Computed effects of mutations in an antibody Fv against a Triticeae cystatin domain-containing protein

The target was a cystatin domain-containing protein from Triticeae, with the sequence GKKWMGEEVMLAFEKYKEGKSQFKDVVDYGLDELQHQCFSMESDDHTFHHFNFTVKMKKSDGDWSSTPYFAEVKEIYGRKYYSCYELSSYDDGHCNACKN

The starting binder was an antibody Fv with a heavy chain (HC) and a light chain (LC), each numbered sequentially from its first residue: VH: QVQLLQSGAELVRPGASVTLSCKASGYTSDKAIIHWVKQTPVRGLDWIGAFLVVYDRSASNQKVKGRAILTADKSSSTAYMELRSLTSEDSAVYYCTRHDLLTREYVWGTGTTVTVSS VL: DVLMTQTPLSLPVSLGGQASISCRSSQSLEDIYGNYHLEWYLQKPGQSPKLLIYKVSNRYSGVPDRFSGSGSGTDFTLKISRVETEDLGVYYCFQLYRKPFTFGGGTKLEIK

Computed backbone of the complex, before any changes:
């Protein structure tokens, strides 16, 4: 159900966050809202999901803030590939890769 | 080997809806795609859509967009296709076919005949 | 939609002879890894279709080696050597690369 989507976007976010100095003072974070999702099937062996979601984060001496992200979760021949990036003012909910 | 038991023949009137079922017997994995295929003498085989069990997601042919609803119930290993707003053009034999992405086992059901008659 | 054109529509053969069925797609069926998403099916009278060949040339489990598939790009061929009575029926190609996935129109294999 919807629980798995939350798990996937947070896995994608974890990979995006890894090693980046902009997150080094974050002491707590989690999924805030799953805003949009879409799905595409290219073939039996090629699928992907796109997600717009927000992550709430707390820095060591700050309040909680929420930041929007995009994630793509591909499954190609049984392997999953994750990508994630922070959304800017350009785009909220736009997904050109999902057809039908 | 998995077998697919499809629901029995349907005689329905134009404008009605029908729900067809496709039950997998034997062991099945979550790594499966259930395709639905329509067959008529005139047009041959037409792909209607697919349901991806692991994602609980479907994709469908634009020709049936909004009329075909593909679902599944994991607890009963049964896939469903609801076809709405039936016309005589929907009279056909409908097959389900299960593609197991883990074992690469491809199995077809025996088909369900739908007759739309006024 | 990807158009799948099969020829011939009807193919009479002698028992023990060879049959060759052509399938042409309106666009390439090759994915980014070089795999072609083209399948061949046989539907015998009164039966459900059954898979013969997947990804152009791979025989499905239990399919005799007298069935072979080949092709690339947009042109694909199914060959049957030493045709037997159990091979009679309608053969379909099917592309599984671009939605909506589409079948060819079929080729009826029959004895002369």
């Amino acid at each position: 159900g919807k629980k798995w989507m939350g798990e996937e976007v947070m896995l994608a976010f974890e990979k995006y966050k890894e090693g980046k100095s902009q997150f080094k003072d974050v002491v707590d974070y989690g999924l805030d809202e799953l805003q949009h999702q879409c799905f595409s099937m290219e073939s039996d062996d090629h699928t992907f999901h796109h997600f717009n979601f927000t992550v709430k984060m707390k820095k060591s001496d700050g309040d909680w803030s929420s930041t929007p992200y995009f994630a793509e979760v591909k499954e190609i021949y049984g392997r999953k590939y994750y990508s994630c990036y922070e959304l800017s003012s350009y785009d909220d909910g736009h997904c050109n890769a999902c057809k039908n | 080997q998995v077998q697919l038991l499809q629901s029995g023949a349907e005689l329905v009137r134009p404008g009605a809806s029908v729900t067809l079922s496709c039950k997998a017997s034997g062991y099945t994995s979550d790594k499966a795609i259930i395709h639905w295929v329509k067959q008529t003498p005139v047009r041959g085989l037409d792909w209607i859509g697919a349901f991806l069990v692991v994602y609980d997601r479907s994709a469908s042919n634009q020709k049936v967009k909004g009329r075909a609803i593909l679902t599944a119930d994991k607890s009963s290993s049964t896939a469903y296709m609801e076809l709405r707003s039936l016309t005589s053009e929907d009279s056909a034999v409908y097959y389900c076919t299960r593609h197991d992405l883990l074992t690469r086992e491809y199995v077809w059901g025996t088909g369900t005949t739908v007759t739309v008659s006024s | 939609d990807v158009l799948m054109t099969q020829t011939p529509l009807s193919l009479p053969v002698s028992l023990g002879g060879q049959a060759s069925i052509s399938c042409r797609s309106s666009q390439s069926l090759e994915d980014i890894y070089g795999n072609y998403h083209l399948e061949w099916y046989l539907q015998k009278p009164g039966q459900s279709p059954k898979l013969l060949i997947y990804k152009v040339s791979n025989r499905y489990s239990g399919v005799p080696d007298r069935f072979s598939g080949s092709g690339s790009g947009t042109d694909f061929t199914l060959k049957i050597s030493r045709v037997e009575t159990e091979d009679l029926g309608v053969y379909y190609c099917f592309q599984l690369y671009r939605k909506p996935f589409t079948f060819g129109g079929g080729t009826k294999l029959e004895i002369k």

Nothing here was measured in a laboratory: the structures were computed, and each effect on binding was called from how a structure prediction model scored the interface.

The first mutant was HC Y55W, in CDR-H2. Carrying this mutation, the binder was predicted to be impaired in binding relative to the parent sequence, here the starting binder. HC Y55 had packed against target W4, H49 and E75 and hydrogen-bonded to E75. The model could not place W55 with confidence. Tryptophan is larger and lacks the tyrosine hydroxyl, which may explain the loss. The parent sequence was kept.

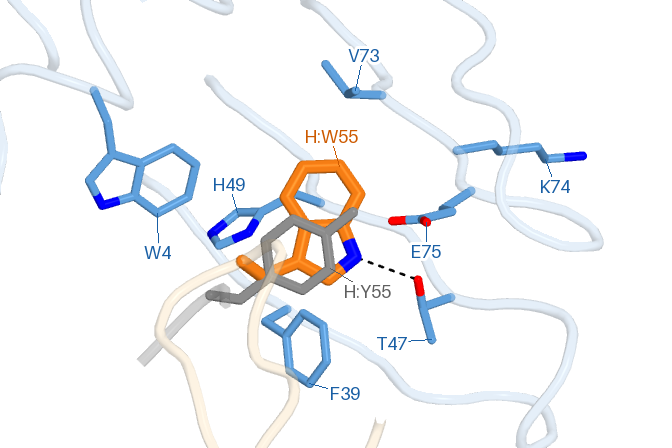
HC Y55W in close-up, with the old side chain in gray, the new one in orange and target residues, including W4, H49 and E75, in blue. Only one of the repeated predictions is pictured each time, with dashes for its possible hydrogen bonds; the description keeps to bonds found in a majority of the models.

The second mutant combined HC Y55F with LC Y33F, the latter in CDR-L1. With both mutations, the binder appeared, by prediction, to bind the target less tightly than the parent sequence. HC Y55 had made the contacts described above, while LC Y33 had packed on target I76 and Y77. Neither phenylalanine was positioned reliably. Both mutations remove a hydroxyl, and at HC 55 this probably cost the hydrogen bond to E75, but the two contributions cannot be separated. The parent sequence was unchanged.

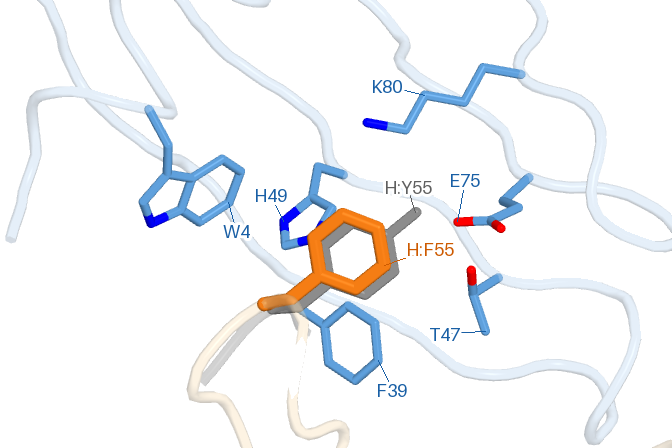
HC Y55F in close-up, with target residues W4, H49 and E75 among those drawn.

The third mutant was LC D31N, in CDR-L1. Next to the parent sequence, this variant was predicted to bind the target worse. D31 had packed on target H46 and hydrogen-bonded to target Y77, whereas N31 had no dependable placement. Asparagine is close to aspartate in size but uncharged, so the negative charge probably matters here. The mutation was not carried forward.

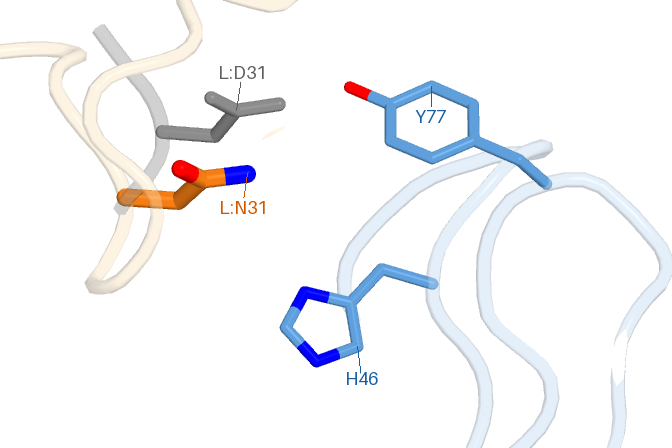
LC D31N in close-up, with target residues H46 and Y77.

The fourth mutant was LC K99P, in CDR-L3. In summary, it was a neutral change by prediction. K99 had packed on target M41; P99 kept that contact and added target E42. Elsewhere, LC H37 gained a hydrogen bond to target D44 and LC L96 a backbone-to-backbone one, but LC E39 came close to D44, which carries the same charge. HC I33 lost its packing on M41 and D44, and HC H35 its hydrogen bond to D44. These gains and losses may roughly cancel. The parent sequence still stood.

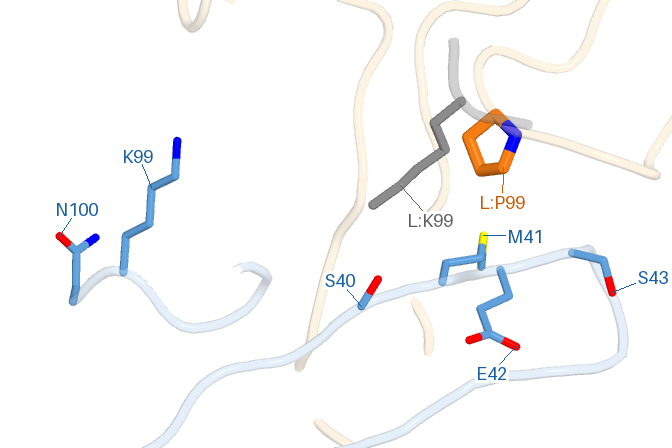
LC K99P in close-up, with target residues M41 and E42 among those drawn.

The fifth mutant was HC A50D, in CDR-H2. In terms of predicted binding, it was a step backward from the parent sequence. A50 had packed its small side chain on target M41; D50 was not confidently placed. A larger, charged group is likely to be a poor neighbor for the mostly nonpolar methionine. The alanine was retained.

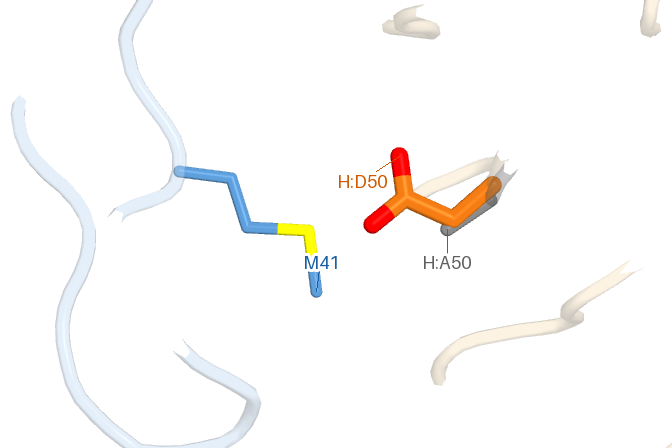
HC A50D in close-up, laid onto the pose of the earlier design, with target residue M41.

The sixth mutant, HC Y55I, returned to CDR-H2 position 55. It was predicted to hurt binding to the target. The tyrosine's packing on target W4, H49 and E75 and its hydrogen bond to E75 had no reliable counterpart in the isoleucine model. Isoleucine has neither an aromatic ring nor a hydroxyl, so it probably cannot replace either kind of contact. Y55 stayed in the parent sequence.

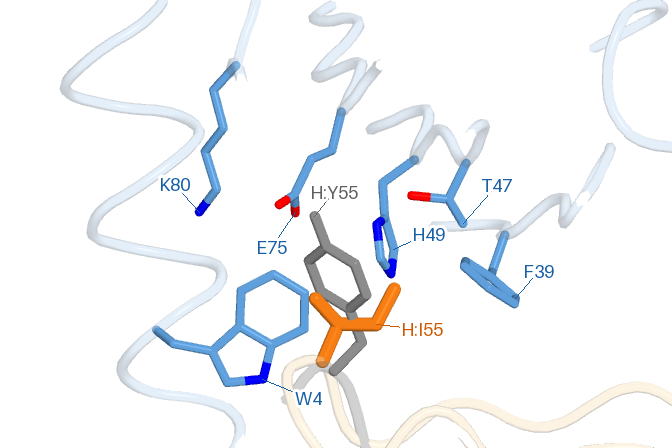
HC Y55I in close-up, laid onto the pose of the earlier design, with target residues W4, H49 and E75 among those drawn.

The seventh mutant paired HC L101Y, in CDR-H3, with LC F101L, in CDR-L3. Carrying both, the binder was predicted to be impaired in binding relative to the parent sequence. HC L101 had packed on target D44, and LC F101 on target M41, E42 and S43. Neither replacement was placed with confidence. Leucine offers less surface than phenylalanine and no ring, which may have weakened the light-chain contact, but the pair does not show which mutation was responsible. Neither was retained.

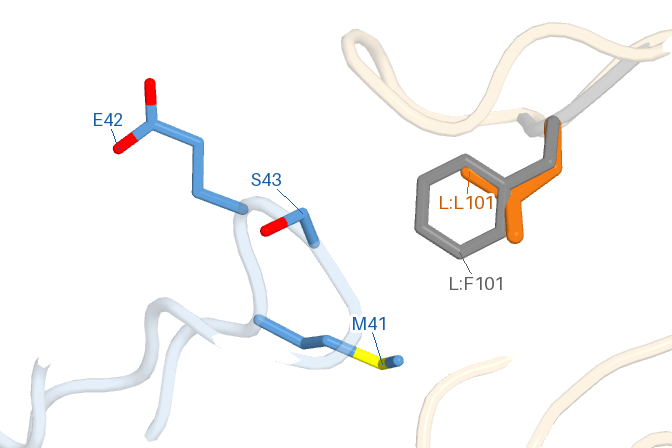
LC F101L in close-up, laid onto the pose of the earlier design, with target residues M41, E42 and S43.

The eighth mutant was HC A50S, a smaller change at the CDR-H2 position that contacts target M41. With it, the binder appeared, by prediction, to bind the target less tightly than the parent sequence. The packing of A50 on M41 was not reliably reproduced by S50. Serine is only slightly larger than alanine but polar, which suggests that this spot disfavors even a modest polar group. Alanine remained in place.

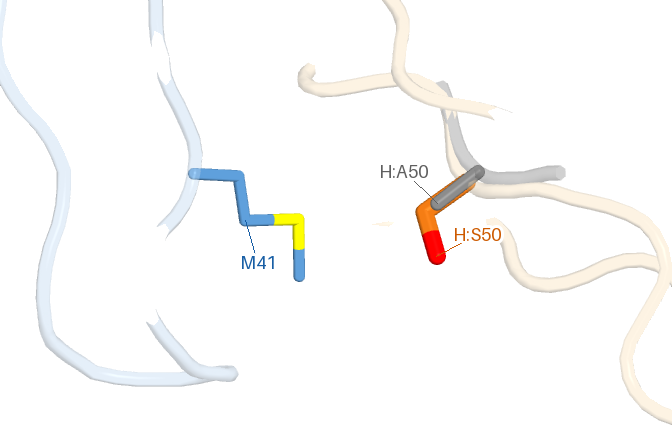
HC A50S in close-up, with target residue M41.

The ninth mutant combined HC K31S, in CDR-H1, with HC R57P, in CDR-H2. Next to the parent sequence, the double variant was predicted to bind the target worse. K31 had formed a salt bridge with target E75, while R57 had hydrogen-bonded to target Q37 and packed on target F39. Neither new residue had a trustworthy position. Serine cannot form a salt bridge, and proline's side chain cannot hydrogen-bond, so both changes may have contributed; their shares are unknown. The parent sequence was kept.

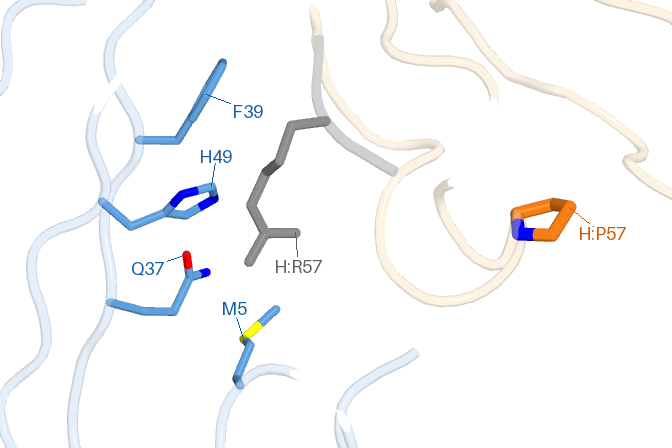
HC R57P in close-up, laid onto the pose of the earlier design, with target residues Q37 and F39 among those drawn.

The tenth mutant was HC R57E, at the same CDR-H2 position. In summary, it was an improvement by prediction. R57 had hydrogen-bonded to target Q37 and packed on target F39. E57 kept the F39 contact, packed on target H49 as well, and hydrogen-bonded to target H36 and H49. An acidic side chain probably suits this pair of histidines better than a basic one. The mutation was carried forward, so the parent sequence now contained HC E57.

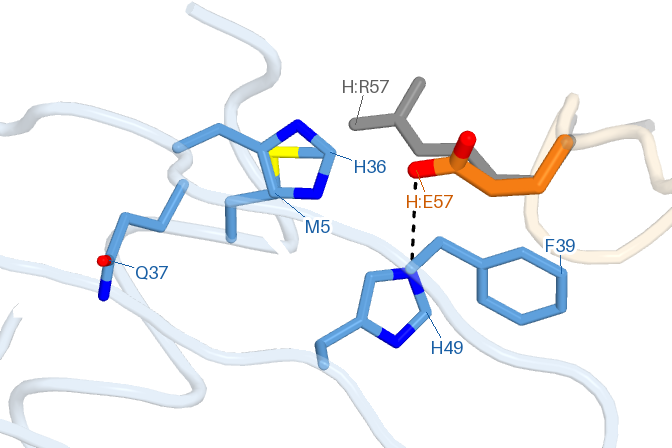
HC R57E in close-up, with target residues H36, Q37, F39 and H49 among those drawn.

The eleventh mutant was LC Y33H, in CDR-L1. In terms of predicted binding, it was a large step backward from the parent sequence. In the new parent, Y33 packed on target I76 and Y77 and also hydrogen-bonded to target Y81. H33 could not be placed confidently. Histidine is smaller than tyrosine but is still aromatic and polar, and the contacts alone do not explain so large a drop. Y33 was retained.

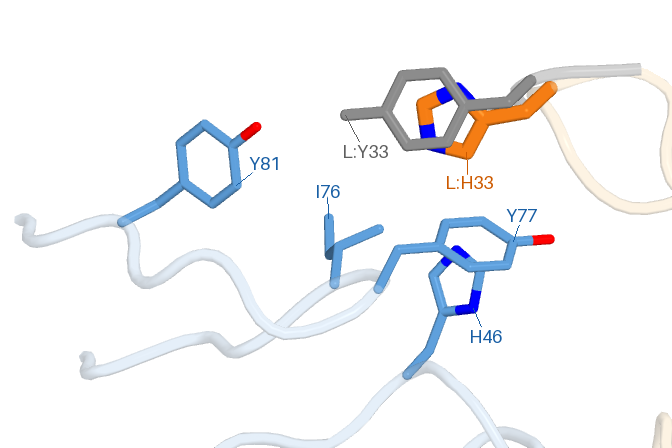
LC Y33H in close-up, with target residues I76, Y77 and Y81 among those drawn.

The twelfth mutant joined HC L52I, in CDR-H2, to LC Y33N. The pair was predicted to hurt binding to the target severely. HC L52 had packed on target F39, and LC Y33 had made the contacts just described. Both replacements lacked a confident placement. Isoleucine is as nonpolar as leucine but differently branched, while asparagine is much smaller than tyrosine; the loss cannot be assigned to either. The parent sequence did not change.

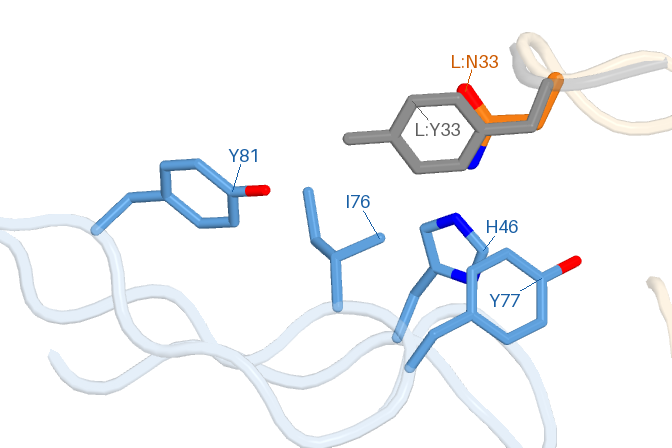
LC Y33N in close-up, with target residues I76, Y77 and Y81 among those drawn.

The thirteenth mutant combined LC Y33E with LC N35I, both in CDR-L1. Carrying both, the binder was predicted to be improved in binding relative to the parent sequence. E33 kept packing on target Y77 but gave up the contacts with I76 and Y81. At position 35, a hydrogen bond to Y77 was replaced by packing on the same residue. HC H99 also gained packing on target D44, while LC K99 lost a hydrogen bond to the backbone of target M41. Nonpolar I35 may suit the aromatic Y77, but the benefit belongs to the pair as tested. Both mutations entered the parent sequence.

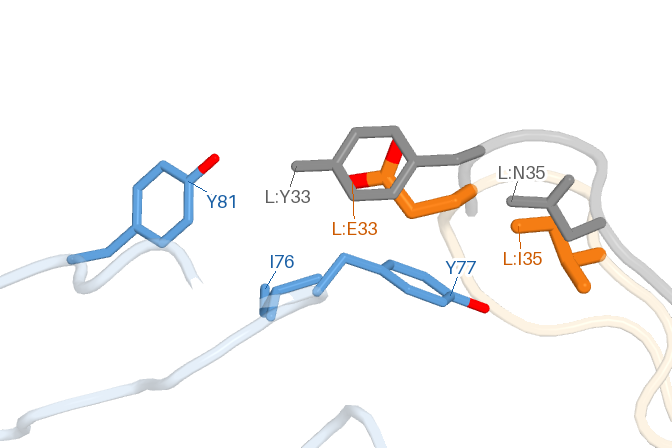
LC Y33E and LC N35I in close-up, with target residues I76, Y77 and Y81.

The fourteenth mutant was LC R98K, in CDR-L3. With it, the binder appeared, by prediction, to bind the target just as tightly as the parent sequence. R98 had formed a salt bridge with target E42, while K98 made only marginal contact with it. Lysine keeps the positive charge, which may be enough here. The arginine stayed in the parent.

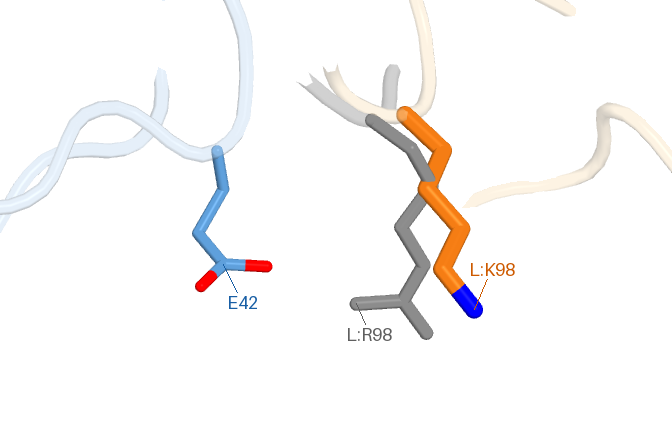
LC R98K in close-up, with target residue E42.

The fifteenth mutant was HC V54R, in CDR-H2. Next to the parent sequence, this variant was predicted to bind the target better. V54 had made no steady contact with the target, whereas R54 formed a salt bridge with target E75. The neighboring HC Y55 also gained packing on target F39. The new pairing of opposite charges is the likeliest source of the gain. R54 was carried forward.

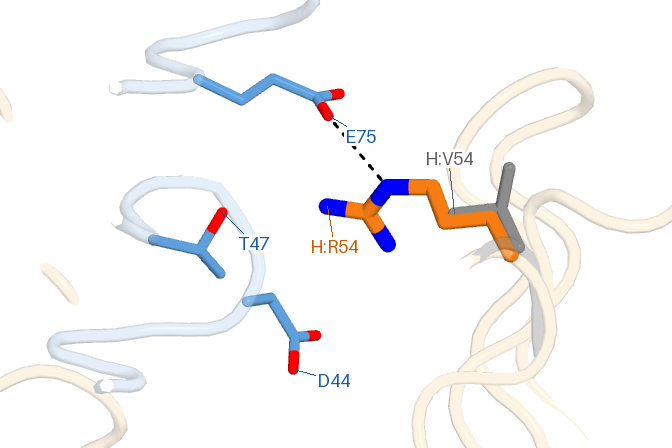
HC V54R in close-up, with target residues D44, T47 and E75.

The sixteenth mutant paired HC L101E, in CDR-H3, with LC I32M, in CDR-L1. In summary, it was a setback by prediction. L101 had packed on target D44; E101 instead placed a negative charge near the like-charged D44 and D45. LC position 32 made only slight contact before and after, with target H46 and then with H46 and I76. Packing of HC Y55 on F39 and of HC H99 on D44 disappeared, as did the salt bridge between HC R104 and D45. Charge repulsion is a plausible cause, though the pair was not separated. Neither mutation was kept.

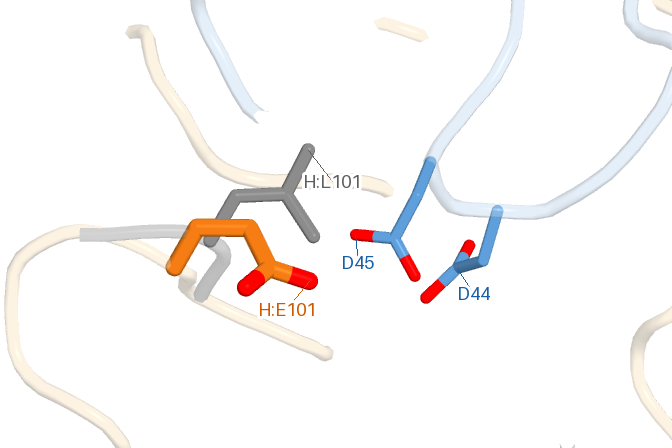
HC L101E in close-up, with target residues D44 and D45.

The best design was therefore the parent sequence after HC V54R, which also contained HC R57E, LC Y33E and LC N35I. It was predicted to bind far better than the starting binder, with a confidently modelled interface: VH: QVQLLQSGAELVRPGASVTLSCKASGYTSDKAIIHWVKQTPVRGLDWIGAFLVRYDESASNQKVKGRAILTADKSSSTAYMELRSLTSEDSAVYYCTRHDLLTREYVWGTGTTVTVSS VL: DVLMTQTPLSLPVSLGGQASISCRSSQSLEDIEGIYHLEWYLQKPGQSPKLLIYKVSNRYSGVPDRFSGSGSGTDFTLKISRVETEDLGVYYCFQLYRKPFTFGGGTKLEIK

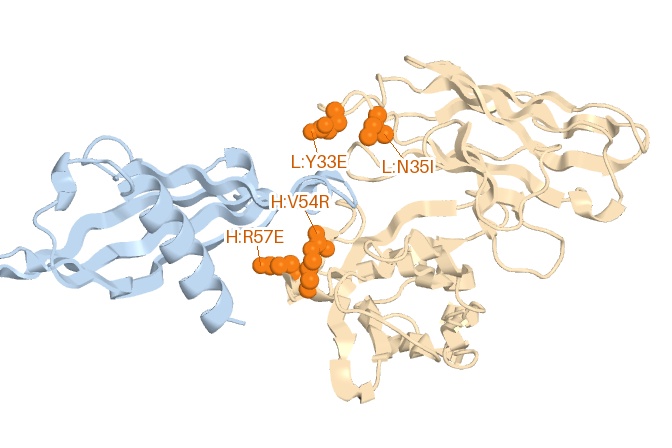
The whole final complex, with the target in pale blue, the binder in pale orange and the side chains that differ from the start as orange spheres.

For this target, the predictions favor a CDR-H2 that combines a small nonpolar residue, an aromatic one and well-placed charges. HC 50 should stay alanine beside M41, since both serine and aspartate were unfavorable. HC 55 should stay tyrosine, which reaches W4, F39, H49 and E75; tryptophan and isoleucine were worse, as was phenylalanine in a pair. Arginine at HC 54 is favored opposite E75, and glutamate at HC 57 beside H49 and F39.

Around the acidic D44 and D45, the predictions favor leucine at HC 101 and the basic HC R104. Glutamate or tyrosine at HC 101 is best avoided, although each was tested only with a second mutation. In the light chain, aspartate is preferred over asparagine at position 31, near H46 and Y77. Glutamate at 33 and isoleucine at 35 are supported only as a pair; histidine at 33 was strongly unfavorable in the earlier background. LC F101 covers M41, E42 and S43 and is best kept, though its replacement was also tested only in a pair. LC 98 accepted lysine for arginine, and LC 99 accepted proline for lysine, so neither position appears to demand one exact side chain.